Researcher: The target is the DNA transformation protein from Chelatococcus: MRDADDIAELFAPFRPVGIRRMFGGLGIYAEGKMFALAVDGEVYLKTDAAFAEALGHLGSRPFAYARKDGRVVTLSYWLLPDAAYDEPDMLADLSARALSIAGARP

The starting binder is a nanobody: EVQLVESGGGVVQPGGSLRLSCVASRITFSNNIMAWYRQTPGNQRDWLATILSRRFSFYADSVKGRFTVSRDNAKNTVYLQMNSLRPEDTALYYCRDFDHGYWGQGTLVTVSS

Co-folded model of the target and the binder:
């Protein structure tokens, strides 16, 4: 999943999304909030601790990247499970949860 | 105070079925992630099944095809239908509300001849 049209189609079962380019990928927005990102053909959803634990049972993992100094940074965005790409109700359910988390005050 | 109360455990023969219930007080389940776990003495709790707010569900390999999780948000209730029970399914069964971090007290299932 690499371009904006593919991402818009992926999230259609959930709702129309906004898509903006960002460092190395795309930010995915609804209600003015970034709830997902796409990097290197993979989609990641915004998480909190509870949602991350649930996604871990589906084989998901956090988005991580290496800084120039070699340290690894992990973000609170976890890999969209492969099954969600072919299951619209699953995609919508997971996306709704991610958006709710993105909307919560820090 | 929110409480989760599991029920429906009991003694059943191998190959039998049971349906567990988990009822919450003082909260609405409409957006909660709910799950079932089980525990044998001396071991950690094992994850069995998760159900999302829009009823998508998924399972540990050990129970896939035999157990089904479901929810009735109007009744603040989550169910675990257990079929084709085996002696190794004997355990204390817990439900969990991931969003609030709550656990139930557990309900005992014994599978024996």
């Amino acid at each position: 999943m690499r371009d904006a049209d593919d991402i818009a189609e992926l999230f259609a079962p959930f709702r129309p999304v906004g898509i903006r380019r960002m460092f190395g990928g795309l930010g995915i927005y609804a209600e003015g909030k970034m709830f997902a990102l796409a990097v290197d053909g993979e989609v990641y959803l915004k998480t909190d601790a509870a949602f991350a634990e649930a996604l871990g049972h589906l084989g998901s993992r956090p988005f991580a990247y290496a800084r120039k100094d070699g340290r690894v940074v992990t973000l609170s965005y976890w890999l969209l499970p492969d099954a969600a790409y072919d299951e619209p109700d699953m995609l919508a359910d997971l996306s709704a949860r991610a958006l709710s988390i993105a909307g919560a005050r820090p | 105070e929110v409480q989760l109360v599991e029920s429906g455990g009991g003694v059943v023969q191998p190959g039998g079925s049971l349906r567990l219930s988990c009822v919450a007080s003082r909260i609405t389940f409409s957006n909660n992630i709910m799950a079932w776990y089980r525990q044998t003495p001396g071991n950690q709790r094992d994850w069995l099944a998760t159900i999302l707010s829009r009823r998508f569900s998924f399972y540990a390999d050990s129970v896939k095809g035999r157990f089904t999780v479901s929810r009735d948000n109007a009744k603040n209730t989550v169910y675990l239908q257990m079929n084709s029970l085996r002696p190794e399914d004997t355990a204390l069964y817990y439900c969990r509300d991931f969003d609030h971090g709550y656990w139930g007290q557990g309900t005992l299932v014994t599978v024996s001849s």

Modeller: All structures and binding effects here are computed predictions, not measurements.

Researcher: The first step is F56→I in the binder's CDR2, where phenylalanine rests against target M90. Give me a call: keep, cut, or indifferent?

Modeller: Keep; predicted binding improves. Isoleucine holds on to target M90 and also reaches D93, so its compact, branched shape may fit this helix better. This variant becomes the current lead.

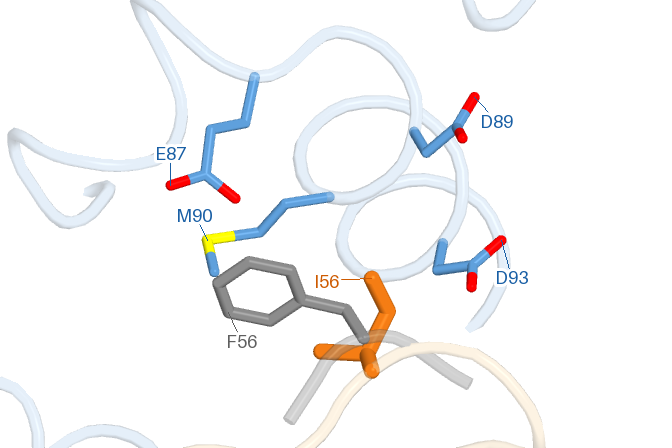
F56→I near target E87, D89, M90 and D93, with the old side chain gray, the new one orange and target residues blue. Each close-up shows one of several predicted models, with close polar atoms joined by dashes; the discussion ignores those that don't recur across predictions.

Researcher: Binder F98, in CDR3, touches target A50, E53, A54 and H57. How's binding affected by F98→I?

Modeller: It isn't, really, in the prediction, so the current lead stays. Isoleucine touches only target A50 and E53, which suggests the ring's extra reach brings little net benefit.

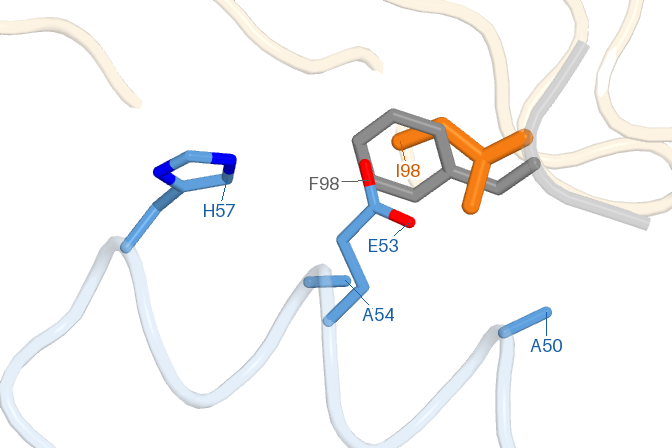
F98→I beside target A50, E53, A54 and H57.

Researcher: Binder S53 hydrogen-bonds to target D93, and binder R96 forms a salt bridge with target E53. What would you anticipate from S53→V + R96→N?

Modeller: A large decline in predicted binding, with no reliable placement of the nanobody. Valine lacks the hydroxyl and asparagine lacks the charge, so either loss could be responsible.

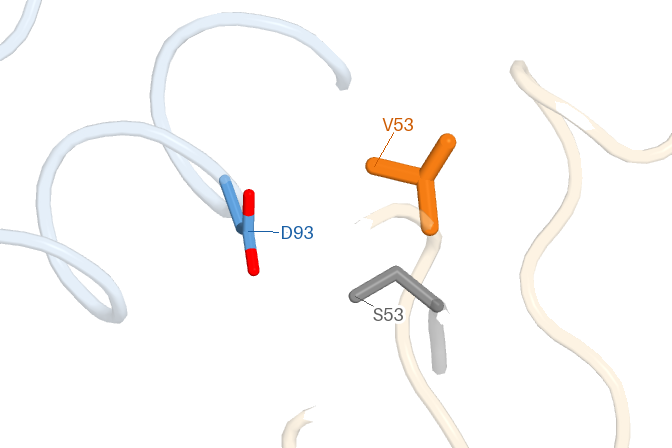
S53→V beside target D93.

Researcher: Binder R55, in CDR2, lies against target D89 and forms salt bridges with it and D93. Can you tell me how binding shifts, if at all, with R55→Y?

Modeller: It is predicted to shift downward. Tyrosine finds no lasting contact, probably because a neutral ring cannot replace the attraction between arginine and the acidic pair.

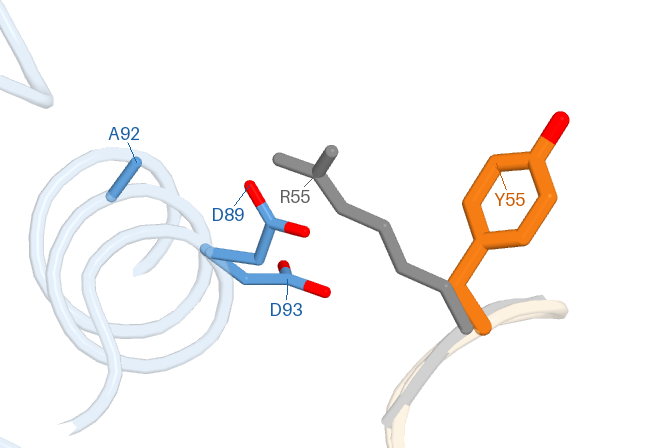
R55→Y near target D89, A92 and D93.

Researcher: Binder F98 still spans target A50, E53, A54 and H57. Would F98→L outcompete the current lead?

Modeller: Yes, the prediction suggests it would, and the replacement is carried forward. Leucine gives up target H57 but retains A50, E53 and A54, while binder L52 gains a backbone hydrogen bond with target R97. A smaller side chain that still reaches A54 may let the binder settle better.

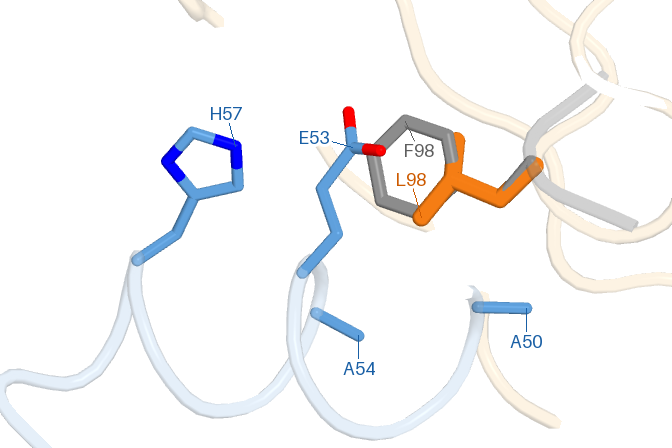
F98→L beside target A50, E53, A54 and H57.

Researcher: Binder F29, in CDR1, has no stable target contact, while binder L52 touches target F51 and L94 and has that bond to R97. Classify binding after F29→I + L52→F as increased, decreased, or unchanged.

Modeller: Increased, as computed, and both join the current lead. Binder I29 stays off the target, but F52 covers target F51, D93, L94 and R97. Binder F58 gains target M90, and binder D99 gains a salt bridge to R97. Meanwhile, binder I33 leaves target F51 and A54, and binder N31 loses a backbone bond to R97. The ring's broader coverage may help, though this step cannot separate the replacements.

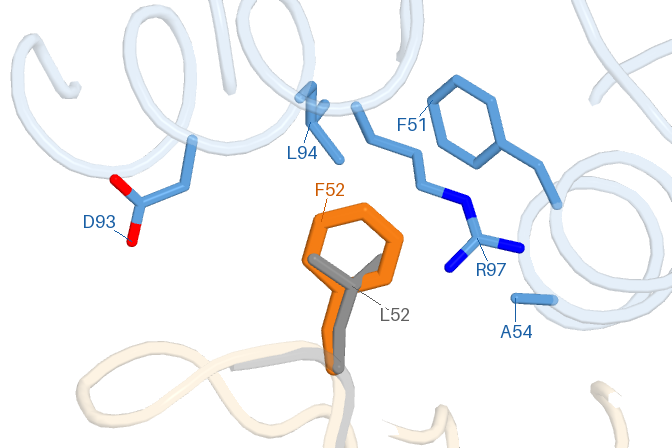
L52→F among target F51, A54, D93, L94 and R97.

Researcher: Binder I33, in CDR1, now sits against target A50 and R97. Your call on I33→Q: keep, cut, or indifferent?

Modeller: Cut; predicted binding worsens sharply, and the binder has no convincing docked position. A polar amide is probably a poor substitute where isoleucine supplies nonpolar packing.

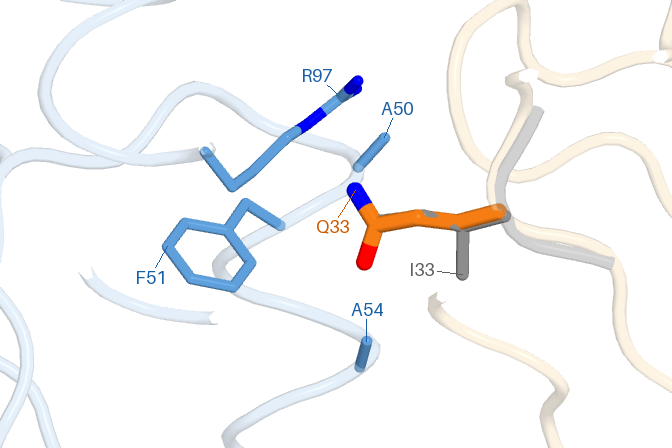
I33→Q near target A50, F51, A54 and R97.

Researcher: Binder F58 touches target L58 and M90. Binder D99 pairs with target R97, close to the like charge of target D48. How's binding affected by F58→I + D99→E?

Modeller: Very negatively, in the prediction. Glutamate keeps both charged neighbours, while isoleucine retains target L58 but loses M90. Among other shifts, binder S53 loses its hydrogen bond to target D93. Shorter reach at binder position 58 is a plausible cause, but the longer acid could contribute.

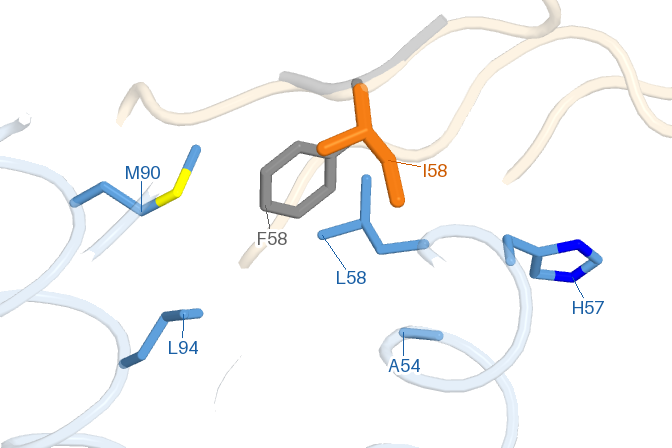
F58→I near target A54, H57, L58, M90 and L94.

Researcher: Binder R55 lies against target D89 and D93, forming salt bridges with both. What would you anticipate from R55→F?

Modeller: A steep decline in modelled binding. Phenylalanine makes no persistent contact, and binder S53 loses packing against target D93. As with tyrosine, the likely problem is removing a positive charge from an acidic patch.

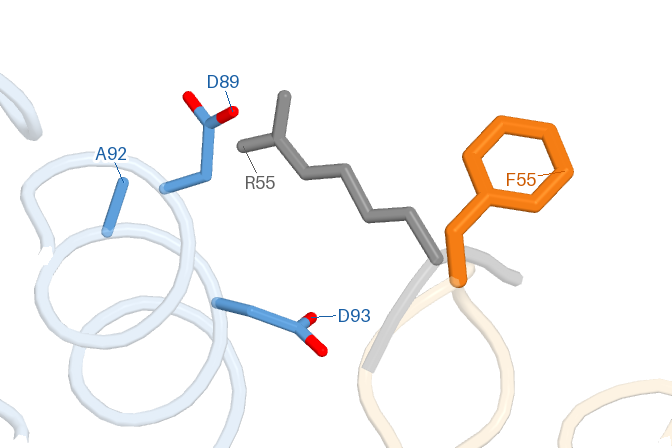
R55→F near target D89, A92 and D93.

Researcher: Binder I56 nestles against target D89, M90 and D93. How does binding shift, if at all, with I56→N?

Modeller: It shifts far downward in the prediction. Asparagine hydrogen-bonds to target D93 but loses D89 and M90, and binder S53 loses its own bond to D93. The new polar contact apparently cannot pay for what is lost.

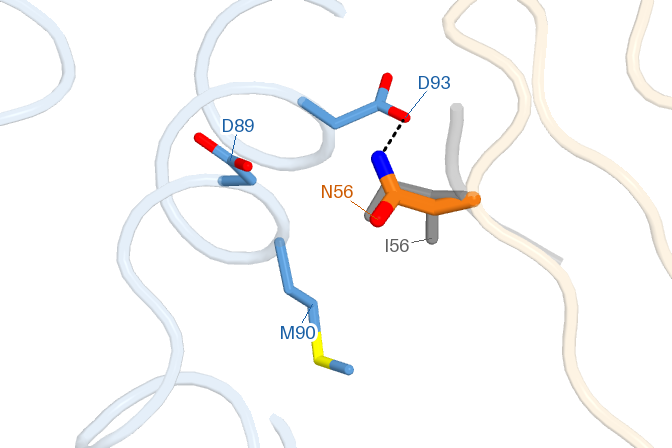
I56→N beside target D89, M90 and D93.

Researcher: Binder S53 bonds to target D93, and binder F58 meets target L58 and M90. Would S53→N + F58→L outcompete the current lead?

Modeller: No, it is expected to lose badly. Asparagine only grazes target R97, with no bond to D93, and leucine keeps target L58 without M90. Both losses could matter, and their shares are unresolved.

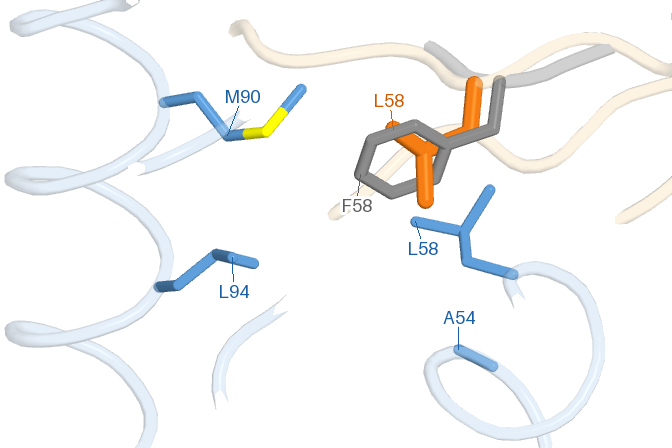
F58→L near target A54, L58, M90 and L94.

Researcher: Binder F52 covers target F51, D93, L94 and R97, while binder F58 covers target L58 and M90. Classify binding after F52→W + F58→L as increased, decreased, or unchanged.

Modeller: Greatly decreased, as predicted, with no dependable bound arrangement to inspect. Tryptophan may be too bulky, leucine may be too short, or both.

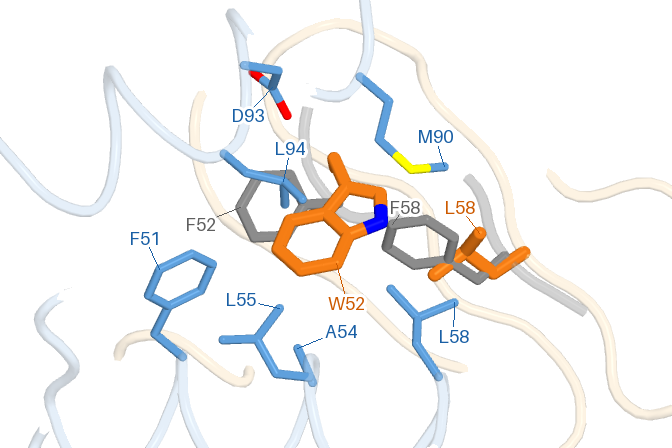
F52→W + F58→L among target F51, A54, L55, L58, M90, D93 and L94.

Researcher: Binder R96, in CDR3, makes the salt bridge to target E53. Give me a call on R96→L: keep, cut, or indifferent?

Modeller: Cut; computed binding worsens greatly, and the nanobody's placement becomes uncertain. Here the arginine is replaced alone, which supports the inference that its charge pairing anchors the interface.

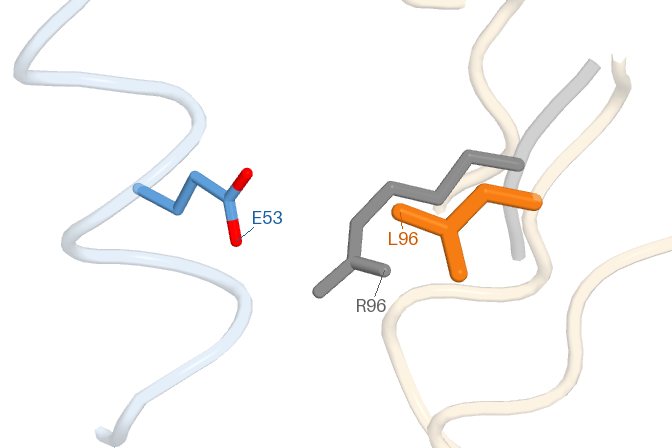
R96→L beside target E53.

Researcher: Binder S57, in CDR2, has no regular contact with the target. How's binding affected by S57→T?

Modeller: Very negatively, according to the prediction. Threonine also stays off the target, so direct contacts don't explain it. Binder F52 trades target D93 and R97 for A54, hinting that the added methyl group disturbs how the loop sits.

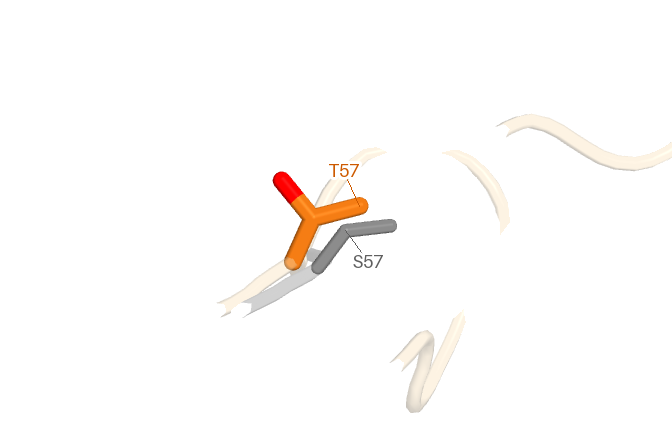
S57→T, with no target residue close enough to be drawn.

Researcher: Binder I56 contacts target D89, M90 and D93. What outcome would you anticipate for I56→E?

Modeller: A large predicted decline. Glutamate touches the same residues but brings a negative charge close to target D89. Repulsion probably contributes, so keeping the same neighbours is not enough when the chemistry clashes.

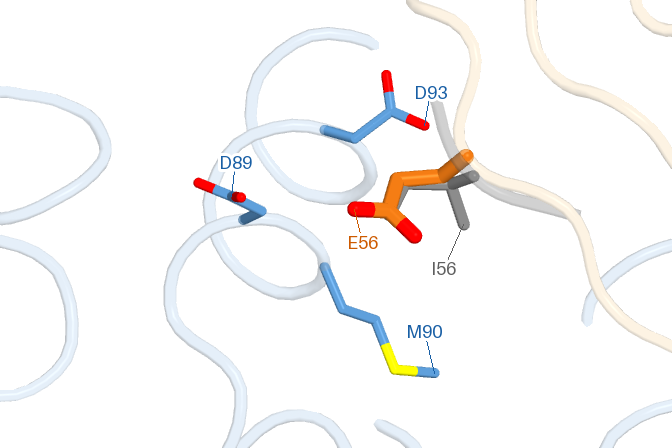
I56→E beside target D89, M90 and D93.

Researcher: Binder N32, in CDR1, makes no sustained contact, and binder F52 lies across target F51, D93, L94 and R97. How does binding shift, if at all, with N32→D + F52→L?

Modeller: It doesn't shift appreciably in the prediction, so the current lead stays. Aspartate remains off the target, and leucine keeps only target F51 and L94. Among other changes, binder I33 regains target F51 and A54, and binder N31 regains its backbone bond to R97. CDR1 may be compensating for the smaller side chain, though the aspartate's own effect is unknown.

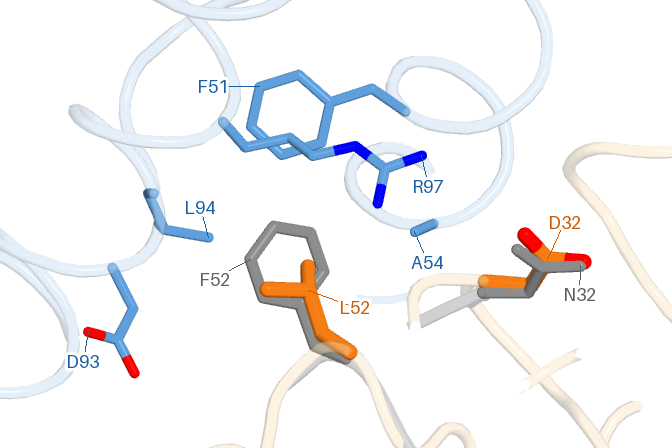
N32→D + F52→L with target F51, A54, D93, L94 and R97.

Researcher: Binder I56 meets target D89, M90 and D93, and binder L98 meets target A50, E53 and A54. Would I56→H + L98→I outcompete the current lead?

Modeller: No, it is predicted to lose by a wide margin. Histidine touches target D89 and M90 and hydrogen-bonds to the M90 backbone, but loses D93. Isoleucine loses target A54. Either change in shape could spoil the fit.

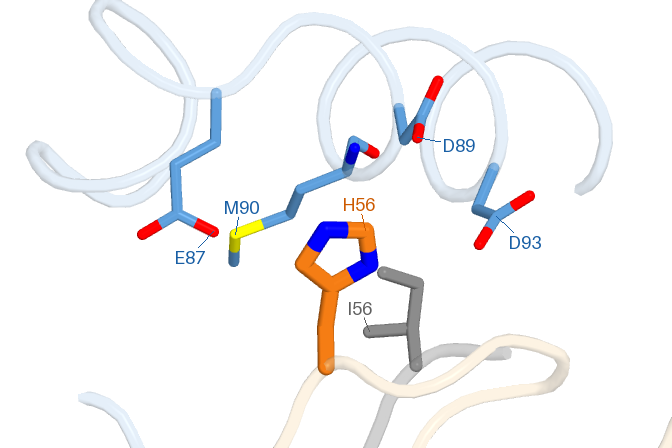
I56→H near target E87, D89, M90 and D93.

Researcher: Take L98→I alone, replacing the leucine that touches target A50, E53 and A54. Is binding increased, decreased, or unchanged?

Modeller: Strongly decreased, as modelled. Isoleucine again reaches only target A50 and E53, perhaps because it branches closer to the backbone. Yet phenylalanine reaches A54 and only ties with isoleucine in the earlier comparison, so leucine's overall shape probably matters beyond that contact.

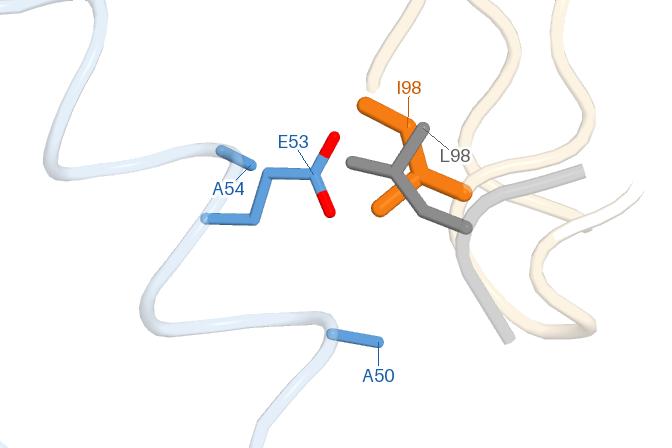
L98→I beside target A50, E53 and A54.

Researcher: And I56→H alone, replacing the isoleucine against target D89, M90 and D93: keep, cut, or indifferent?

Modeller: Cut; predicted binding worsens greatly. Histidine keeps those neighbours, but binder F52 loses target R97 and binder S53 loses packing on target D93. A flat, polar ring may seat CDR2 less well than isoleucine does.

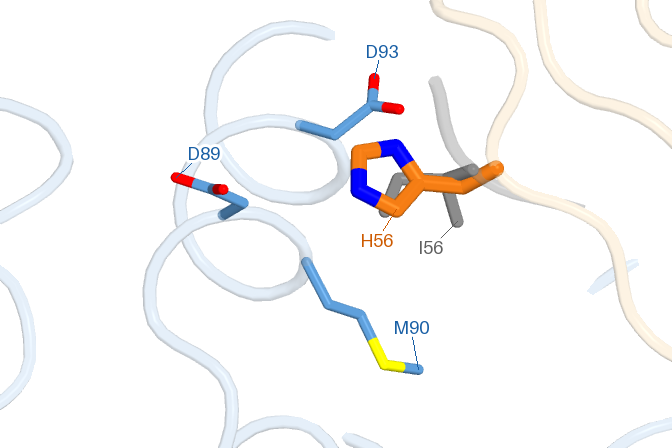
I56→H beside target D89, M90 and D93.

Researcher: Which design comes out best overall?

Modeller: The one carrying F29→I + L52→F + F56→I + F98→L. It is predicted to bind far better than the start, and its interface is modelled with confidence.

Its sequence is: EVQLVESGGGVVQPGGSLRLSCVASRITISNNIMAWYRQTPGNQRDWLATIFSRRISFYADSVKGRFTVSRDNAKNTVYLQMNSLRPEDTALYYCRDLDHGYWGQGTLVTVSS

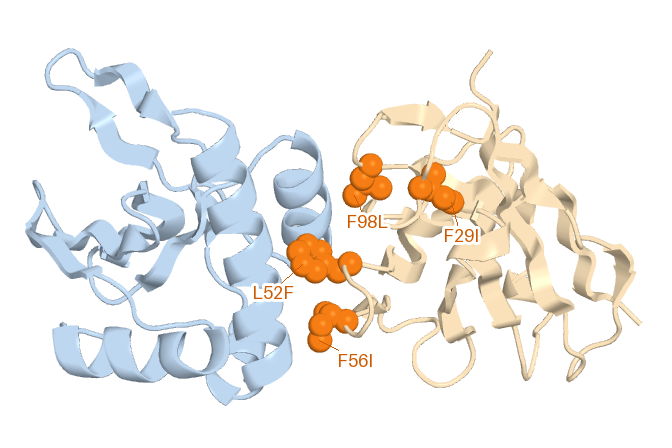
The final complex, with the target pale blue, the binder pale orange and side chains that differ from the start as orange spheres.

Researcher: What does this target want from a binder?

Modeller: The predictions favor closely fitted nonpolar side chains against its helices, with complementary charges around them. That means isoleucine at binder position 56, against target D89, M90 and D93, and leucine at 98, against target A50, E53 and A54. It also means keeping binder I33 beside target A50 and R97. Phenylalanine appears to suit binder positions 52 and 58, facing target F51 and L94, and L58 and M90, respectively. Evidence for those rings comes only from paired replacements, and binder L52 does about as well when accompanied by D32.

For polar contacts, they favor arginine at binder position 55 for target D89 and D93, and at 96 for target E53. The best design also pairs binder S53 with target D93 and binder D99 with target R97, though neither is varied alone. Framework residues Y37 and W47 meet target H57, with Y37 also bonding to E53, and both are untested.

The predictions argue against removing either arginine's charge, putting polar residues at binder positions 33 or 56, and placing an acid beside target D89. They also favor caution with replacements that look conservative: L98→I and S57→T each carry a large predicted cost, although S57 has no steady contact with the target.